Fitting an antibody to the glycine cleavage system H protein

How does an antibody grip a surface that mixes oily side chains, charges and exposed backbone? Burying the oily parts is favorable, but any polar group stripped of water needs a new partner. That is the problem posed by this site on the glycine cleavage system H protein of Rhizobium etli.

Target: MLKFTAEHEWLELDGDVATVGITTYAVEQLGDLVFVELPEVGKSFSKNDDAATVESVKAASEVYCPLDGEITAVNDAIVADPSLINSDPQGAGWFFKLKLKNRADADGLLDEAAYKELIA

Starting antibody Fv: VH: QVQLQESGPGLVKPSETLSLTCTVSGGSVSNYNWSWIRQPPGKGLEWIGYIFYSRITNYNPSLKSRVTISVDTAKNQFSLNLNSVTAADTAVYYCARLEMMFARKKGGGYSLDVWGQGTPVTVSS VL: DIVMTQSPLSLPVTPGEPASMSCRSSQSAQLVWGMLLFDWYLQKPGQSPQLLIYLASNRYSGVSDRFSGSGSGTNFTLKISRVEAEDVGVYYCMQLYDDFYTFGPGTKVDIK

Modelled complex:
Amino acid sequence: MLKFTAEHEWLELDGDVATVGITTYAVEQLGDLVFVELPEVGKSFSKNDDAATVESVKAASEVYCPLDGEITAVNDAIVADPSLINSDPQGAGWFFKLKLKNRADADGLLDEAAYKELIA
Amino acid sequence: QVQLQESGPGLVKPSETLSLTCTVSGGSVSNYNWSWIRQPPGKGLEWIGYIFYSRITNYNPSLKSRVTISVDTAKNQFSLNLNSVTAADTAVYYCARLEMMFARKKGGGYSLDVWGQGTPVTVSS
Amino acid sequence: DIVMTQSPLSLPVTPGEPASMSCRSSQSAQLVWGMLLFDWYLQKPGQSPQLLIYLASNRYSGVSDRFSGSGSGTNFTLKISRVEAEDVGVYYCMQLYDDFYTFGPGTKVDIK
């Protein structure tokens, strides 16, 4: 199940684990990515805490943790090659996996139709 | 603190290549992003281009066919080559650092925070 | 192509009084995740330019709080709450749009 935030994060839910990244729209605004910093595995975050950082040739921005949870995995491939995010932002360009504190919190996030309306 | 100094010829003949070097001190050329800017006599500033620490380059579209920016890590320098110059290329040339500036609660963008003193270049027969 | 204009091109000022200048762009300042990629620079007589304001409204380190920037879209304003003699020079706006940096033509501030 795919969910979105107003801060241009996407979540792919599988039970109480969310895979998190940044949307195609966010990547298009940033341009060529040159640097990514990912959180430590095992660290807990609250919703809207700064979890990761991206930097492009235009700007840098923080990637917020979309829901309360604990980091269970990070994508070392995008640290080694940030351009993977440009080529496949909502697939191989994923950032981290988050074990949700409360799975029901995801019900308050945007579905794809609501997100598309937000970025129109 | 990072300091920048431009060097190169003050006079270049039409149709030749203008070559300028910016020497970086107080930091490594490999750790930052760099830009060239010029100012024709009595006129405003014109962005020429940049080179990122990743070696990604981008150039002003009006100059793109003639300009190259490069880095020499051994000499701790970056350079500007501008081919086929004309009198319109007469200007003071500045090198500058293109540095990430952060806003509270938002993120950051690049600004030209450190500038060289500028070097005048005249294109004349 | 981007066309940037600044108004006024020449701004005579009296020390101690406020001053205001504007910059207009033919293209809206690009929002990258809500950030306005727009700067102000000052070039004092005989000197290199120096950064004053970044991301539309943030003062660079060491810049007096007499300076403030504001704006969005195509219109940006720089204000000096109380002009001092050292504020004399040419003020340039700069915008990132479509991967390219473009400077405005400058506002020259001089003492009356």
């Amino acid at each position: 199940m795919l969910k979105f935030t107003a801060e241009h994060e996407w979540l792919e839910l599988d039970g109480d684990v969310a895979t998190v990244g940044i949307t195609t729209y966010a990547v298009e605004q940033l341009g060529d990515l040159v640097f990514v910093e990912l959180p430590e595995v095992g660290k807990s975050f609250s919703k809207n805490d700064d979890a990761a950082t991206v930097e492009s040739v235009k700007a840098a921005s923080e990637v917020y943790c979309p829901l309360d949870g604990e980091i269970t995995a990070v994508n070392d491939a995008i640290v080694a090659d940030p351009s993977l995010i440009n080529s496949d932002p909502q697939g191989a360009g994923w950032f981290f996996k988050l074990k949700l504190k409360n799975r029901a919190d995801a019900d308050g996030l945007l579905d794809e139709a609501a997100y598309k309306e937000l970025i129109a | 603190q990072v300091q920048l100094q431009e060097s190169g010829p003050g006079l270049v003949k039409p149709s030749e290549t203008l070559s300028l070097t910016c020497t970086v001190s107080g930091g490594s050329v490999s750790n930052y992003n760099w830009s060239w800017i010029r100012q024709p006599p009595g006129k405003g500033l014109e962005w020429i281009g940049y080179i990122f620490y990743s070696r990604i380059t981008n150039y002003n579209p009006s100059l793109k066919s003639r300009v190259t920016i490069s880095v020499d890590t051994a000499k701790n320098q970056f350079s500007l080559n501008l081919n086929s110059v004309t009198a319109a290329d007469t200007a003071v040339y500045y090198c500058a650092r293109l540095e990430m500036m952060f806003a509270r609660k938002k993120g950051g963008g690049y600004s030209l925070d450190v500038w060289g003193q500028g070097t005048p270049v005249t294109v004349s027969s | 192509d981007i066309v940037m204009t600044q108004s006024p091109l020449s701004l005579p000022v009296t020390p101690g009084e406020p001053a205001s200048m504007s910059c207009r762009s033919s293209q809206s300042a690009q929002l990258v995740w809500g950030m306005l990629l727009f700067d102000w620079y000052l070039q004092k007589p005989g000197q290199s330019p120096q950064l004053l304001i970044y991301l539309a409204s943030n003062r660079y380190s060491g810049v007096s709080d007499r300076f403030s920037g504001s704006g969005s879209g195509t219109n940006f304003t720089l204000k000096i709450s109380r002009v001092e003699a050292e504020d004399v020079g040419v003020y340039y706006c700069m915008q990132l749009y479509d991967d390219f940096y473009t400077f405005g033509p400058g506002t020259k501030v001089d003492i009356k």

All structures and binding outcomes here come from computer prediction, not laboratory tests. H: and L: mark the antibody's heavy and light chains, each numbered sequentially, while unprefixed residues belong to the target. Each design mutates the template, meaning the best design so far.

At the start, the heavy chain's CDR-H3 loop lies along the target from E55 to A60, and CDR-H2 touches V34 and V57. In the light chain, CDR-L1 presses L:W33 against H8, I22, A26 and L30, while CDR-L3 meets K58.

Is H:F52Y with L:D99S predicted to improve on the template?

Result: No, it is a step backward. Originally, H:F52 rests against V57 and L:D99 forms a salt bridge with K58. The mutations add a hydroxyl at a nonpolar contact and remove a charge. Either could hurt, but the model cannot place this variant reliably.

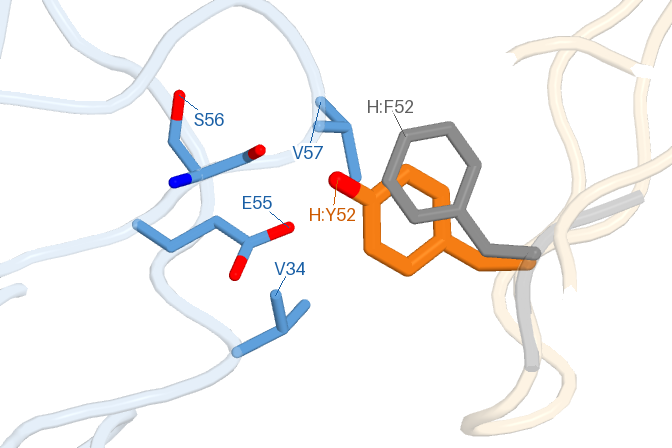
H:F52Y near V34, E55, S56 and V57, with the old side chain gray, the new one orange and target residues blue, as in all close-ups. Throughout, dashed lines are the polar contacts of just the one model drawn; the text follows the consensus of the predictions, so the two can differ.

Does L:L31T strengthen or weaken the modelled complex?

Result: It does neither. Leucine and threonine both only graze Q29, so this CDR-L1 position seems to have little to lose.

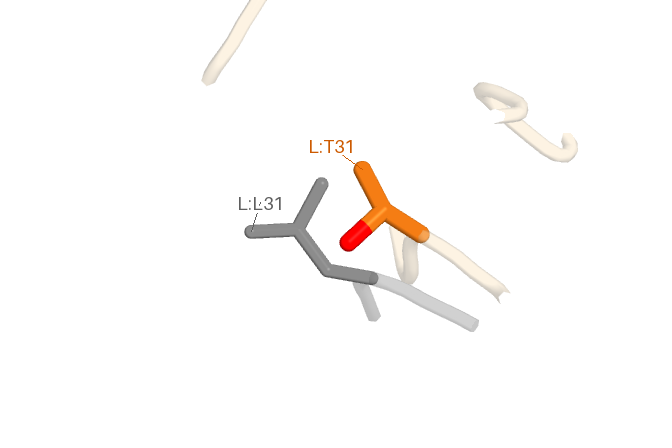
L:L31T, with no target residue close enough to draw.

Is the H:I56H variant expected to be a poorer binder than the template?

Result: Yes, a poorer one. H:I56 sits against V57 from CDR-H2, and with histidine no dependable pose emerges. A polar ring is plausibly a worse neighbor for valine than an aliphatic chain is.

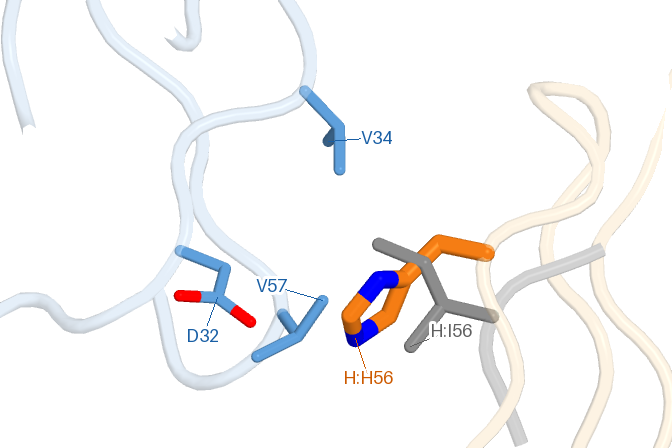
H:I56H near D32, V34 and V57.

Which word fits the predicted binding of H:G107D, stronger or weaker?

Result: Stronger. The CDR-H3 glycine only brushes A60 and S61, whereas aspartate hydrogen-bonds to S61. Elsewhere, L:L31 settles against Q29 and L:V32 against H8 and A26, so the benefit may be partly indirect. This becomes the template.

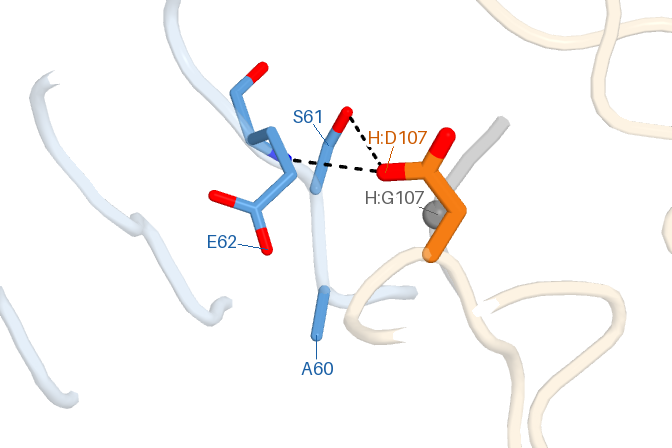
H:G107D beside A60, S61 and E62.

Imagine changing only L:M35I. How would the computed affinity compare?

Result: It is higher, and the mutation is kept. Both side chains contact A59 from CDR-L1, so the contacts do not explain the gain. The stiffer, branched isoleucine may cost less to hold in place.

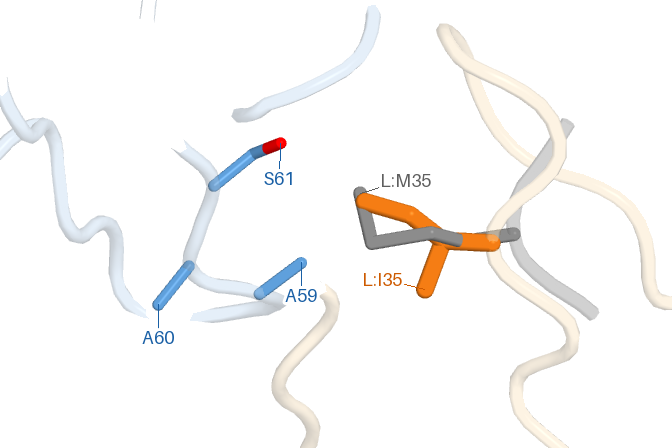
L:M35I beside A59, A60 and S61.

Does H:Y110W with L:Q30E lose or gain predicted affinity?

Result: It gains, and both mutations carry forward. In CDR-H3, tryptophan gives up tyrosine's hydrogen bond to E55 and lies against that residue instead, keeping the contacts with V57, K58 and the S56 backbone. Neither L:Q30 nor L:E30 touches the target consistently. The broader ring may help, but the credit cannot be divided.

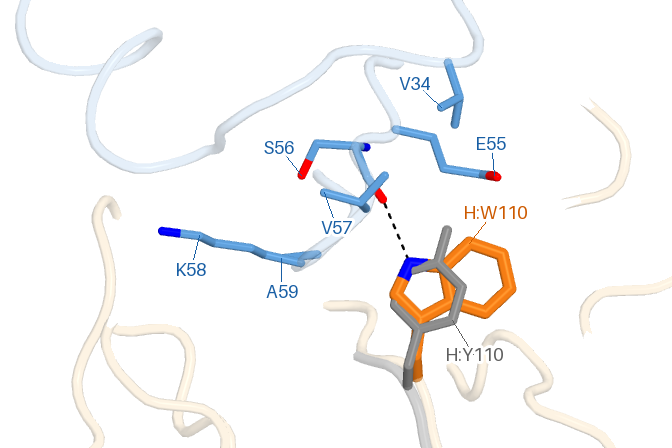
H:Y110W with V34 and the stretch from E55 to A59.

Are H:K105R, H:K106R and H:D107G together predicted to be an improvement?

Result: Yes, and the trio enters the template. H:K106 already forms a salt bridge with E7 and leans on E62 and Y64. Arginine keeps all this and, with its extra donors, hydrogen-bonds to S61 and the E62 backbone.

H:D107, by now only skimming A60, reverts to a glycine whose backbone bonds to E62. Neither H:K105 nor H:R105 holds a lasting contact, and L:L31 loses one with K58. The richer hydrogen bonding is a likely explanation, though this design isolates no single mutation.

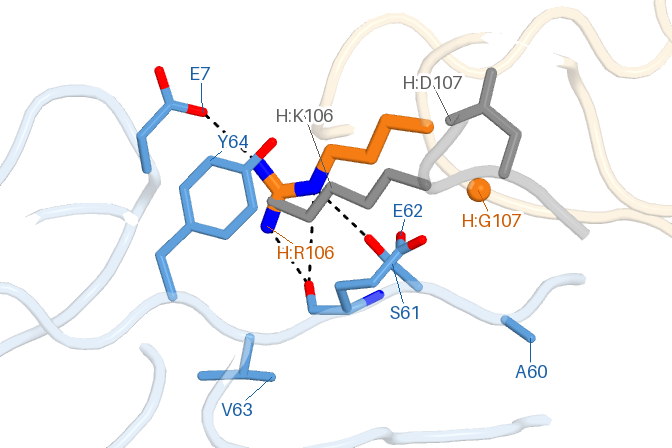
H:K106R and H:D107G with E7 and the stretch from A60 to Y64.

Does H:G108Y with L:L96D strengthen or weaken the predicted complex?

Result: It weakens it. Tyrosine retains glycine's backbone bond to A60, covers A60 through E62 and hydrogen-bonds to E62. L:D96 replaces leucine's packing on K58 with a salt bridge, and H:Y53, H:S54 and H:R105 gain contacts too.

However, H:R106 stops packing against E62, H:G107 loses its bond there, and H:M100 leaves A59. The bulky ring may disturb the loop, or the exposed salt bridge may be worth less than the packing it replaces.

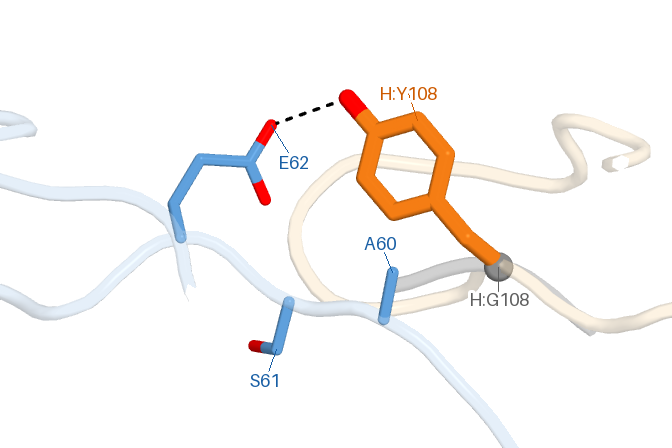
H:G108Y beside A60, S61 and E62.

Is H:Y53R a poorer binder in the model?

Result: No, an equivalent one, and the template stays. The CDR-H2 tyrosine only skims V34, F35 and E55. Arginine merely brushes E55, forming no salt bridge despite the opposite charge.

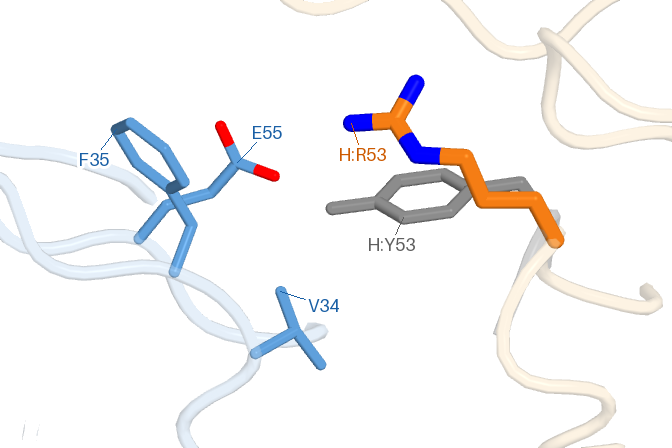
H:Y53R near V34, F35 and E55.

On the current template, is the predicted binding of H:G107D stronger or weaker?

Result: Weaker. Glycine's backbone bond to E62 disappears, and aspartate only grazes A60 and S61, although L:L31 regains K58. The same mutation helped earlier, when it bonded to S61 and the glycine had no bond to lose. Its value appears to depend on its surroundings, perhaps because H:R106 now engages S61.

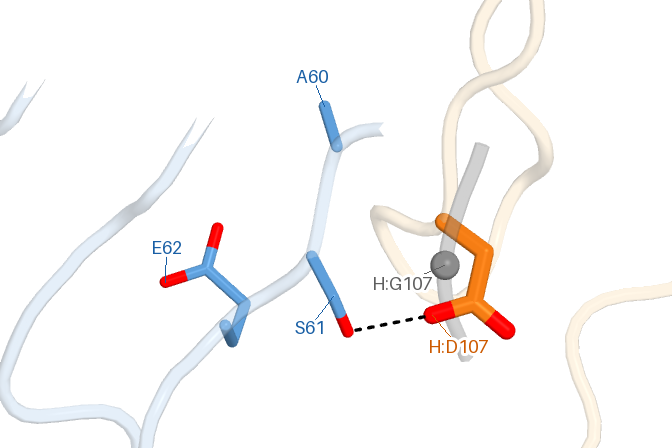
H:G107D near A60, S61 and E62.

Picture the template with H:R106K and H:W110N. How would its expected affinity compare?

Result: It is lower. Lysine holds none of arginine's contacts, not even the E7 salt bridge it made in an earlier template. Asparagine keeps a bond to the V57 backbone but loses tryptophan's bond to S56 and its packing on E55 and K58. Both losses could contribute.

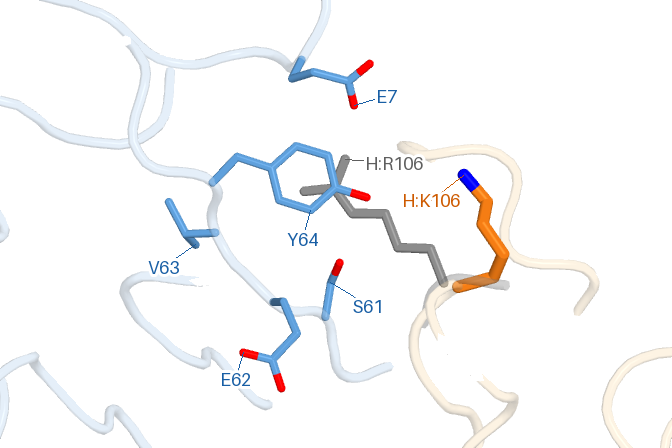
H:R106K with E7, S61, E62, V63 and Y64.

Does the combination of H:A103I, H:W110Y and L:L96D lose or gain computed affinity?

Result: It loses. H:Y110 restores the E55 hydrogen bond, position H:103 has no stable contact before or after, and L:D96 only grazes the K58 that leucine rested on. H:F102 gains contacts with S61 and E62, and H:Y53 with V34. Meanwhile H:R106, though unmutated, loses its bonds to E7, S61 and E62, which may be the main cost.

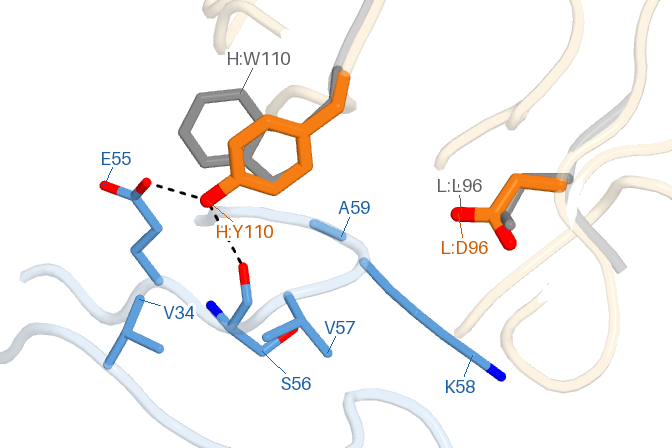
H:W110Y and L:L96D with V34 and the stretch from E55 to A59.

Is H:R106G predicted to improve on the template?

Result: No, it is a step backward. Glycine keeps none of arginine's hold on E7, S61, E62 and Y64. The backbone bonds from H:G107 to E62 and from L:V32 to Q29 also vanish, suggesting that arginine steadies the interface beyond its own contacts.

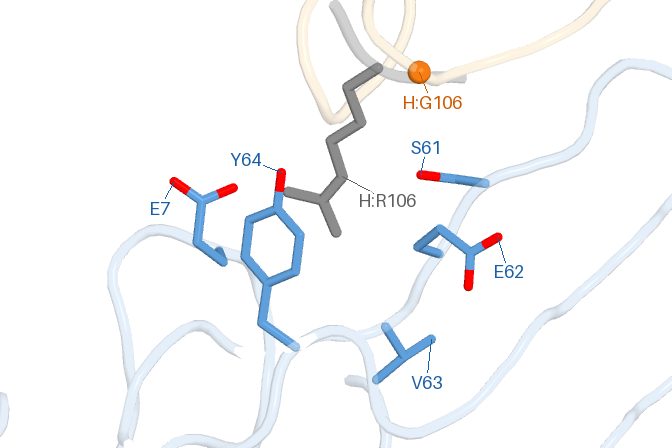
H:R106G with E7, S61, E62, V63 and Y64.

Does H:W110Y with L:L36I strengthen or weaken the computed complex?

Result: It does neither, so the template stands. Tyrosine hydrogen-bonds to E55, keeps the S56 bond and lies against V57 and K58. Position L:36 stays out of steady contact, while L:V32 loses A26, Q29 and L30. Either aromatic seems workable at H:110, although the two mutations could offset each other.

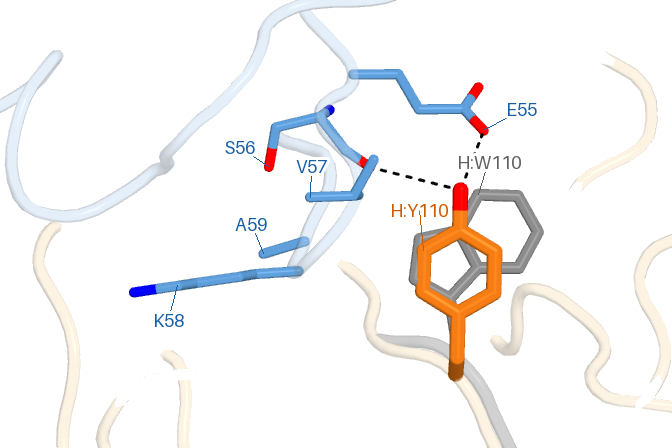
H:W110Y with the stretch from E55 to A59.

The best design overall carries H:K105R, H:K106R, H:Y110W, L:Q30E and L:M35I, with H:107 back at glycine. It is predicted to bind far better than the starting antibody, and its interface is modelled with confidence.

Final sequence: VH: QVQLQESGPGLVKPSETLSLTCTVSGGSVSNYNWSWIRQPPGKGLEWIGYIFYSRITNYNPSLKSRVTISVDTAKNQFSLNLNSVTAADTAVYYCARLEMMFARRRGGGWSLDVWGQGTPVTVSS VL: DIVMTQSPLSLPVTPGEPASMSCRSSQSAELVWGILLFDWYLQKPGQSPQLLIYLASNRYSGVSDRFSGSGSGTNFTLKISRVEAEDVGVYYCMQLYDDFYTFGPGTKVDIK

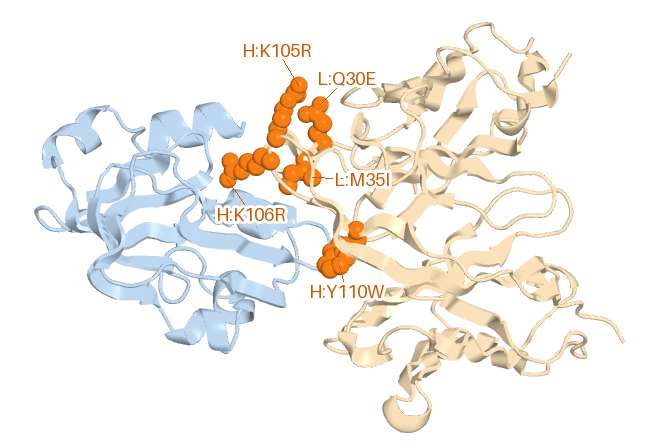
The final complex, with the target pale blue, the antibody pale orange and side chains that differ from the start as orange spheres.

So what does this target want? The predictions favor arginine at H:106 to link E7, S61 and E62, followed by glycines at H:107 and H:108 bonding backbone to E62 and A60. They favor a large aromatic at H:110 across E55 to K58, and isoleucine over methionine at L:35 against A59.

The favored designs also keep nonpolar H:F52 and H:I56 on V57, H:M100 on A59 and A60, and L:V32 and L:W33 around H8, A26 and L30. K58 is met by L:L96 and the charge of L:D99. Positions H:53 and L:31 tolerate the swaps tried.

The predictions argue against histidine at H:56, stripping the side chain from H:106, or putting aspartate right after that arginine. Tyrosine at H:52 or H:108, asparagine at H:110, aspartate at L:96 and serine at L:99 are suspect too, though each is seen only alongside other mutations. New contacts do not appear to pay when they displace the CDR-H3 network around E62.